The target is a Clp R domain-containing protein from Herbidospora.

Target sequence: MISTVARGVPVFRRGVLRGPVERFLTTNAERVLVLADQEAVAAHAPQVAPEHVMAALLKNGNGVAVLCLRRLGAGPRELADAPQADDPPTTHGITAVLEQARHQAHLLGHRYIGTEHLLLALAEEAPDLLARHGADPATLRRQVVSVLREPVPAGWVWP

Starting binder sequence: QVSEEEFEEAKKEALAKANGRLSDESLRRFDEKFEIVKALARIEGMTLDQVREELIDFVEHLLEEQAQ

This is the structural model for those sequences.
Amino acid sequence: MISTVARGVPVFRRGVLRGPVERFLTTNAERVLVLADQEAVAAHAPQVAPEHVMAALLKNGNGVAVLCLRRLGAGPRELADAPQADDPPTTHGITAVLEQARHQAHLLGHRYIGTEHLLLALAEEAPDLLARHGADPATLRRQVVSVLREPVPAGWVWP
Amino acid sequence: QVSEEEFEEAKKEALAKANGRLSDESLRRFDEKFEIVKALARIEGMTLDQVREELIDFVEHLLEEQAQ
């Protein structure tokens, strides 16, 4: 089977997670997507957008993504200041973010889609959003790998 | 777009296929899965048939897990 990635390069892919994305989501990733839907409804948005996923990552308060952001120097204030209410809402959905999360899981050799993959997907698909929080994609990827090699910190829950 | 009533009917249909064989823990896990399927149906524009298939597949998965 031949798959095309978001960057337009046709690539024959082995091991890409096949099927609906919900079958691969970790518990924390599932909670994030439910929270993102709730954020969009509360904001009266026409659809779930990347800013709702970012807000949901921070609101969930647990998982690899939040720990990575804290270790990159995003302090508690920056984490509490998820995308500002005065930012214009996007008109795009998150289909590209979900497909990018699948891709990021594949690049890391993972057979699951966790909050870390949603975060890496945001870095690729909505870089301006993450730039406001001081996070660049390459540094985030290194941090994800580092955190996953460590024992689960006390009071945190993976996956 | 799938309505709230249609989601609830799909839920009842999938649980009926279990014929009362799901443990309390499996029922809790099913309820959690149901919420994510609803969110994803809104996000990705899933049809009612796709929602039904996902819920039935998950019931079958839970029954297989219980048999091990």

All structures here are computer models, and every effect on binding is an estimate drawn from them, with no experimental test behind it.

## Trial 1: E35R, L40Y and D57M

The binder takes three swaps at once, E35R, L40Y and D57M, and the variant scores below the starting design. In the starting model, L40 on the binder's second helix rests against target E22 and L25. Binder E35, on the same helix, only grazes target V34, and D57 on the third helix only grazes target R23.

The variant cannot be placed reliably on the target, so its contacts are unknown. L40Y is a reasonable suspect because it puts a large ring at the most engaged of the three positions, but this trial cannot separate the swaps. The starting design remains the current lead.

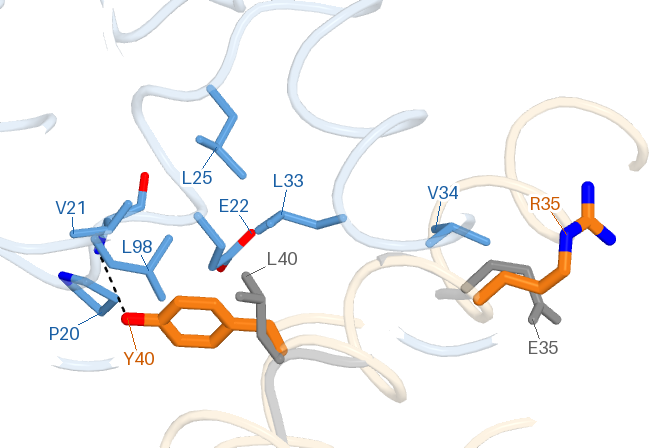
Binder swaps L40Y and E35R near target E22, L25, L33 and V34, with old side chains in gray, new ones in orange and target residues in blue. These views use one predicted model apiece and draw its polar contacts as dashes; a bond that most other predictions lack is treated as absent in the text.

## Trial 2: M46Y

M46Y, in the loop after the binder's second helix, is expected to enhance affinity. The methionine makes only glancing contact with target E22. Tyrosine lies against that glutamate and forms a hydrogen bond to it, a pairing that suits a side chain with both a greasy stem and a charged tip.

The binder also settles into a different position, giving up the packing of its E44 against target L98 and the salt bridge from its E54 to target R23. The new hold on target E22 appears to outweigh those losses. This variant becomes the current lead.

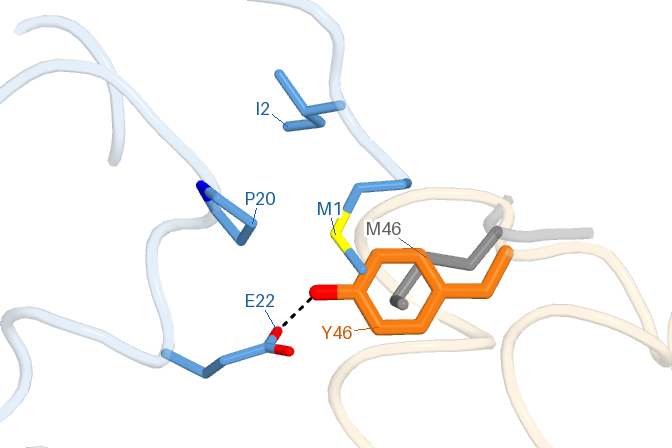
Binder swap M46Y with target M1, I2, P20 and E22.

## Trial 3: E44M

With E44M, near the end of the second helix, the binder scores above the current lead. The glutamate brushes target V21 and L98. Methionine brushes the same two residues and target E22 as well, so little packing is added.

The gain more likely comes from the change in chemistry. V21 and L98 are hydrophobic, and in the starting model binder E44 also lies close to the like charge of target E22. A neutral, nonpolar side chain should be more comfortable among such neighbors. E44M is carried forward.

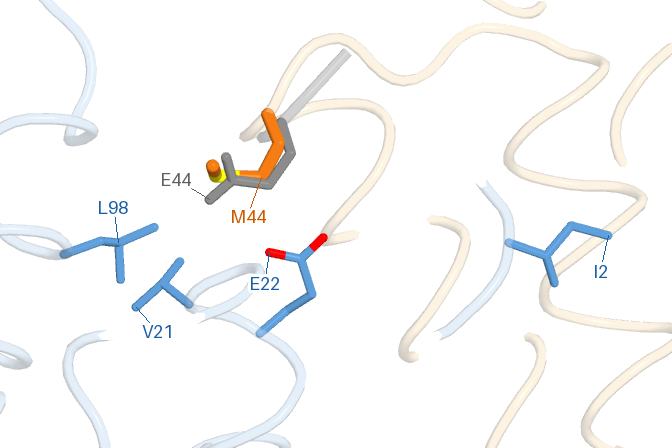
Binder swap E44M with target I2, V21, E22 and L98.

## Trial 4: I36L

Predicted affinity rises with I36L, a swap in the middle of the second helix. Both side chains sit against target E30 and V34, so the contacts do not explain the difference. Leucine branches one carbon farther from the backbone and generally favors a helix more than isoleucine does, which may give a better fit or a steadier helix. The swap joins the current lead.

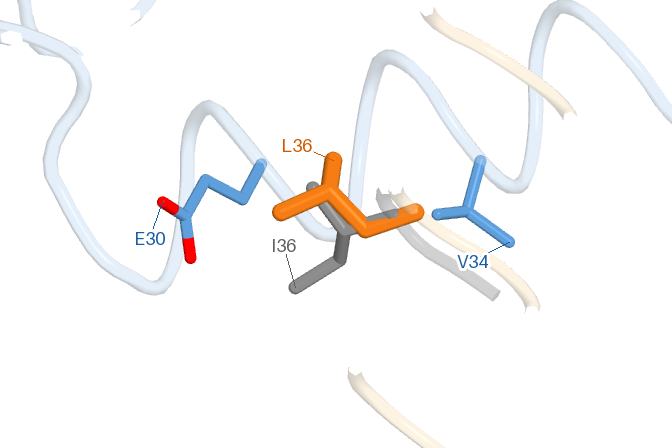
Binder swap I36L with target E30 and V34.

## Trial 5: I43M

The I43M variant scores far below the current lead. Isoleucine at this position on the second helix nestles among target L33, V48 and I94, a hydrophobic cluster. Methionine keeps those partners and also reaches target D37, but the binder moves, and its A39 loses contact with target V34.

A plausible reading is that the cluster suits a compact, branched side chain, and that the longer methionine fits only by displacing the helix. I43 stays.

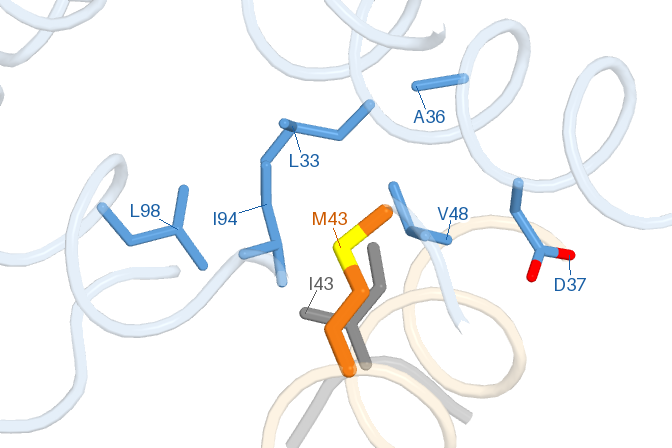
Binder swap I43M with target L33, A36, D37, V48, I94 and L98.

## Trial 6: S23D

S23D is expected to leave affinity essentially unchanged. The position lies in the loop before the binder's second helix, where neither serine nor aspartate makes lasting contact with the target. The added negative charge has no evident partner there, and the current lead keeps its serine.

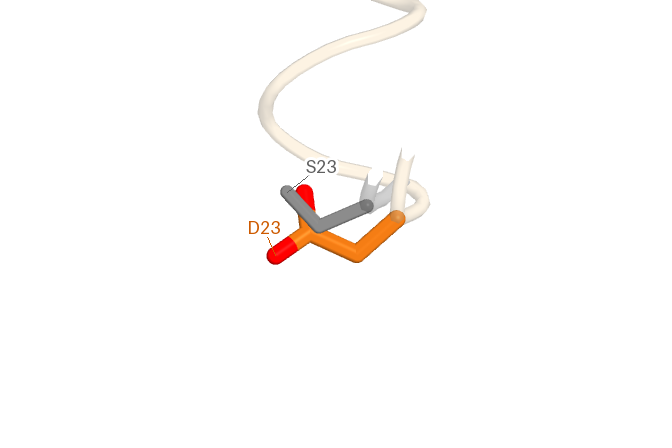
Binder swap S23D, with no target residue near enough to be drawn.

## Trial 7: E32R

Reversing a charge on the second helix with E32R is expected to reduce affinity. Neither the glutamate nor the arginine touches the target consistently, so direct contacts offer no explanation. The swap may upset the charge balance along the binder's own helix, though that is conjecture. E32 is retained.

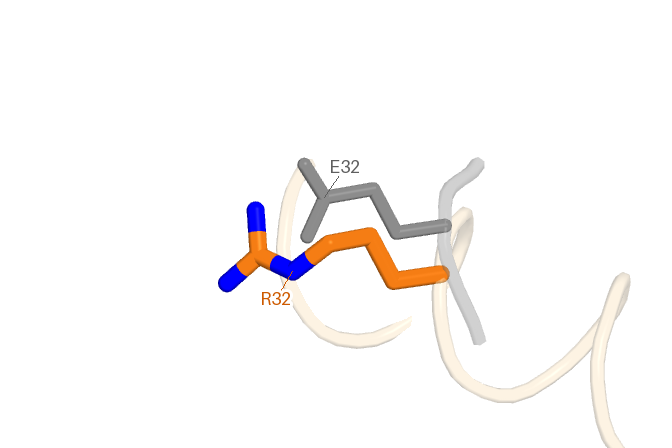
Binder swap E32R, with no target residue near enough to be drawn.

## Trial 8: K33R

K33R, one position along the same helix, scores about level with the current lead. The swap preserves the positive charge, and neither side chain holds a stable contact with the target. Although target E30 is in the vicinity, arginine gains no persistent salt bridge to it. The lysine stays.

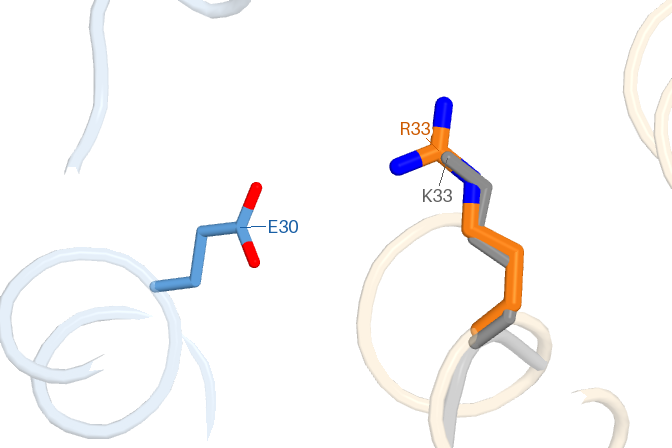
Binder swap K33R with target E30.

## Trial 9: K12Q, E25D and I43M

Combining K12Q, E25D and I43M gives a variant that scores below the current lead. Binder position 12, on the first helix, and position 25, on the second, stay clear of the interface before and after the swaps.

Binder M43 behaves much as in trial 5, touching target D37 in addition to L33, V48 and I94, and here it also makes a backbone hydrogen bond to target T95. The binder again moves, and its A39 again parts from target V34. Since I43M scores poorly alone, it is the likeliest cause. The drop is smaller this time, but that cannot be credited to either companion swap or to the hydrogen bond. None of the three is kept.

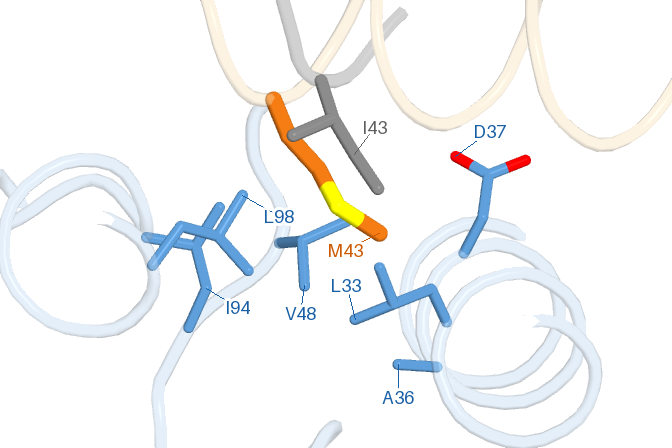
Binder swap I43M with target L33, A36, D37, V48, I94 and L98.

## Trial 10: A39K

A39K is expected to reduce affinity sharply. The alanine, on the binder's second helix, fits closely against target V34 and D37. With lysine in its place, the model yields no trustworthy arrangement of the complex.

A lysine near target D37 might seem a good route to a salt bridge. However, where a single methyl group already reaches the target, there is probably no room for a long, charged side chain. The current lead keeps A39.

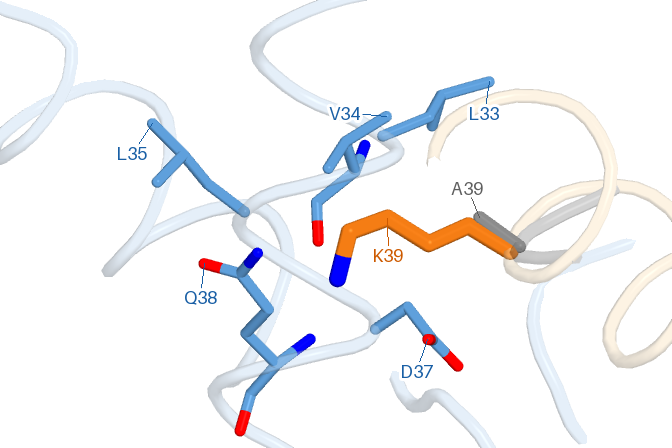
Binder swap A39K, laid onto the earlier design's pose, with target L33, V34, L35, D37 and Q38.

## Trial 11: L40F

The binder carrying L40F scores below the current lead. Leucine at this point leans on target E22, whereas phenylalanine extends to target L25 and L33 as well. The extra hydrophobic contact looks attractive but brings no net benefit. A rigid, flat ring may be harder to accommodate between the two proteins than leucine's smaller aliphatic branch. L40 remains.

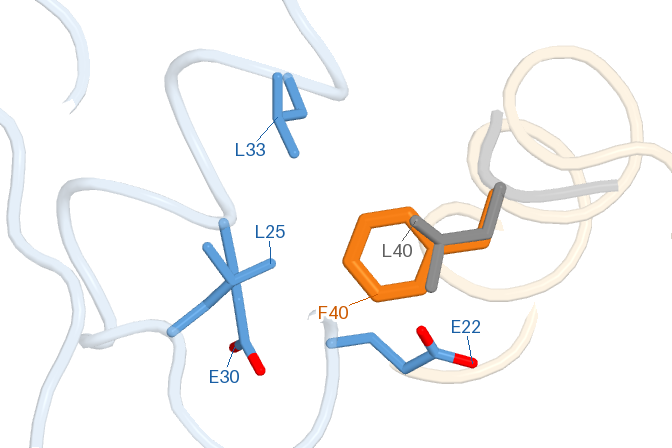
Binder swap L40F with target E22, L25, E30 and L33.

## Trial 12: E35N, L36V and Y46M

Together, E35N, L36V and Y46M are expected to reduce affinity. Binder N35 skims target V34 just as the glutamate does, and binder V36 keeps leucine's partners, target E30 and V34. The clear change is in the loop, where the return to methionine removes the hydrogen bond to target E22 and leaves no lasting contact.

That loss agrees with trial 2. Valine may also contribute, since it is shorter than leucine and branches close to the backbone like the isoleucine replaced in trial 4. The shares cannot be separated, and all three swaps are dropped.

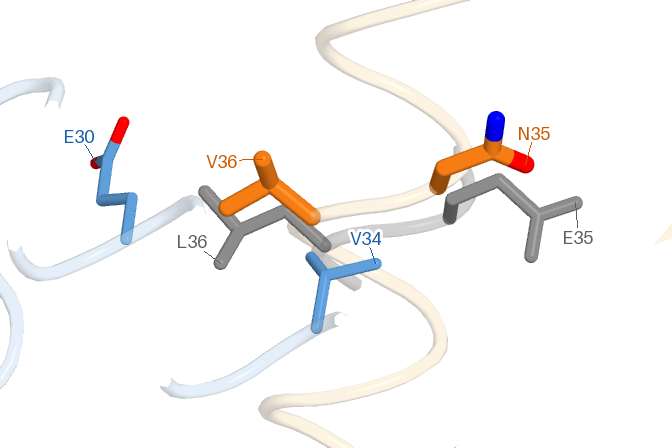
Binder swaps L36V and E35N with target E30 and V34.

## Trial 13: E35R, L36I and R42K

A variant with E35R, L36I and R42K, all on the second helix, scores below the current lead. Binder R35 still only grazes target V34, and I36 meets target E30 and V34 as leucine does. Binder K42 preserves the arginine's salt bridge to target D37 and also lies against that residue. Elsewhere, binder E32 gains a salt bridge to target R31, and binder Y46 adds packing against target E22.

These gains do not account for a worse result. L36I undoes the favorable swap of trial 4 and may be part of the cause, while the individual effects of E35R and R42K remain unknown. The current lead is unchanged.

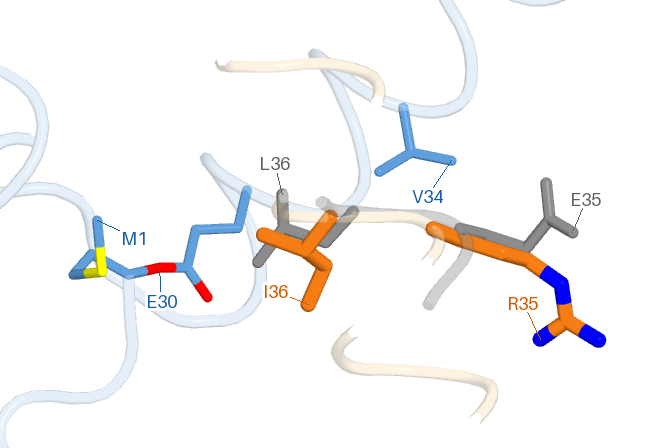
Binder swaps L36I and E35R with target M1, E30 and V34.

## Trial 14: L40H

Expected affinity falls with L40H. Histidine rests against target E22 as leucine does, without gaining a hydrogen bond or salt bridge to it, and binder M44 comes into closer contact with the same glutamate.

The contacts give no clear reason for the decline. Taken with L40F, and less directly with the L40Y variant, the result suggests that rings suit this position poorly whether they are polar or not. The leucine is kept.

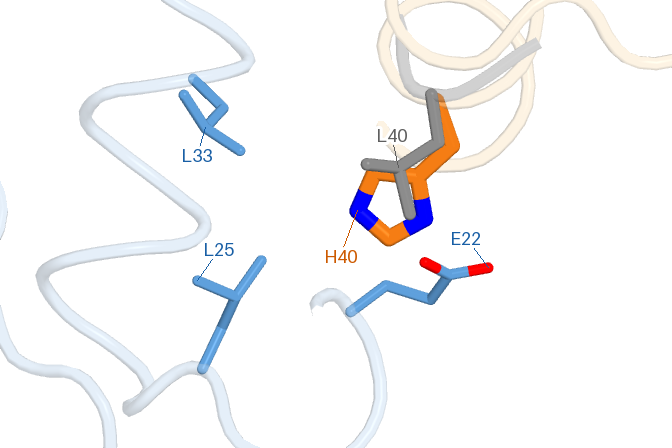
Binder swap L40H with target E22, L25 and L33.

## Trial 15: A39V

A39V puts the variant far below the current lead in predicted affinity. Valine keeps alanine's contact with target D37 but loses target V34, and the binder is repositioned. In the new arrangement, binder L36 reaches target L25, binder L40 reaches target V21, and binder I43 makes a backbone hydrogen bond to target T95.

These new contacts evidently do not compensate. With both lysine and valine faring so badly, size is the likely limit at position 39, where even two extra carbons seem to push the helix out of place. A39 stays.

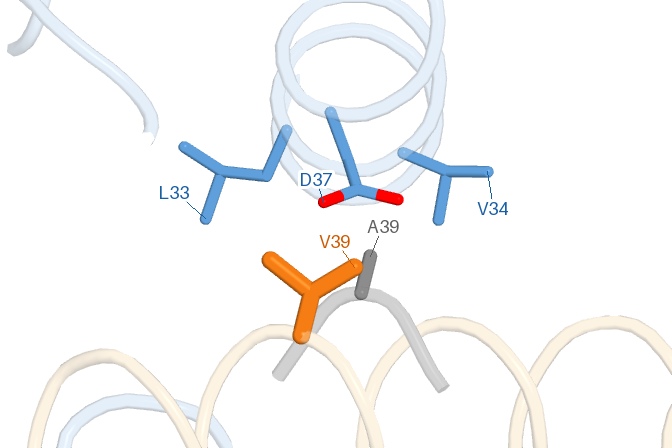
Binder swap A39V with target L33, V34 and D37.

## Trial 16: V2L, E35L and E60D

The swaps V2L, E35L and E60D are together expected to enhance affinity. Binder position 2, near the N-terminus, and position 60, on the third helix, make no sustained contact with the target in either form. Binder L35 touches target V34 only lightly, like the glutamate it replaces.

The contacts therefore leave the gain unexplained. Leucine may be a more compatible neighbor for target V34, and it removes a negative charge near an acidic stretch of the target, but no variant tests E35L alone. All three swaps pass into the current lead.

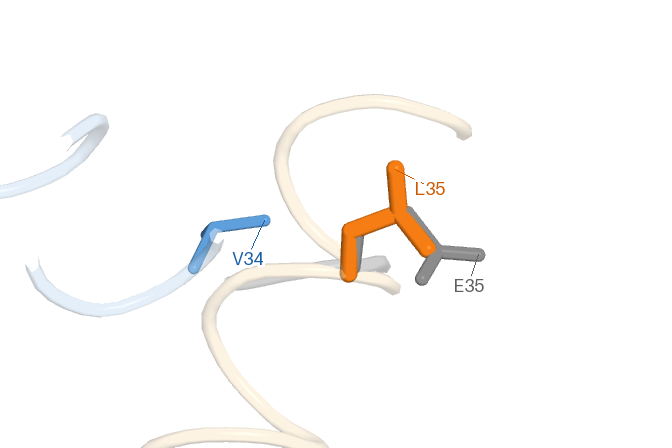
Binder swap E35L with target V34.

## Trial 17: I43M

On this updated background, I43M is expected to reduce affinity by a wide margin. As before, methionine adds target D37 to isoleucine's partners, target L33, V48 and I94, and the binder slips from its previous position. The same behavior in three sequence contexts strengthens the inference that this cluster is sensitive to side-chain shape as well as hydrophobicity. I43 is retained.

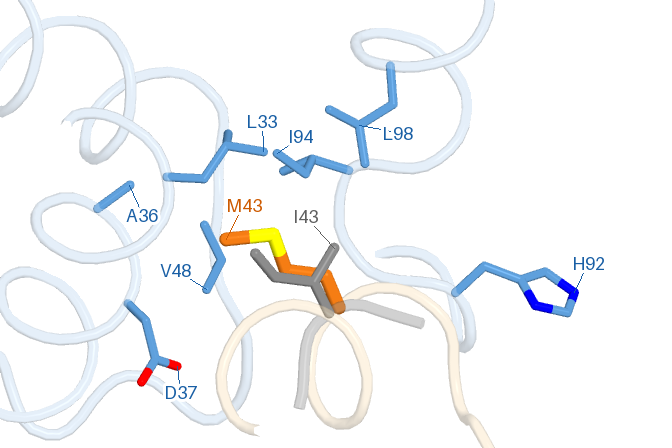
Binder swap I43M with target L33, A36, D37, V48, H92, I94 and L98.

## The final design

The best design is the one from trial 16, which carries V2L, E35L, I36L, E44M, M46Y and E60D. It scores far above the starting design, and its interface is modeled with confidence.

Final binder sequence: QLSEEEFEEAKKEALAKANGRLSDESLRRFDEKFLLVKALARIMGYTLDQVREELIDFVDHLLEEQAQ

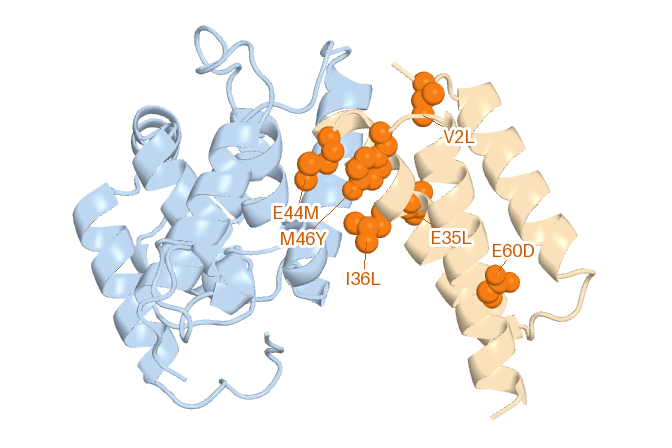
The whole final complex, with the target in pale blue, the binder in pale orange and the side chains that differ from the start as orange spheres.

## What the predictions favor

The modeled interface rests on the binder's second helix and the loop after it. Along that helix, the predictions favor leucine at 36 against target E30 and V34, a small alanine at 39 against target V34 and D37, and leucine at 40 against target E22. They favor the compact, branched isoleucine at 43 among target L33, V48 and I94, and a nonpolar methionine over glutamate at 44, beside target L98.

Two polar contacts complete the site. Binder Y46 forms a hydrogen bond to target E22, and binder R42 forms a salt bridge to target D37. Lysine can make the same bridge, but it appears only in a combination that scores lower. Leucine at binder position 35 is worth keeping along with L2 and D60, although their separate contributions are unknown.

The predictions argue against enlarging binder position 39 and against methionine at 43, which bring the largest losses. They also disfavor rings at 40, a return to isoleucine at 36 or methionine at 46, and arginine at 32. Several lower-scoring variants gain contacts, so a swap that preserves the close seating of the helix appears a better prospect than one that simply reaches more of the target.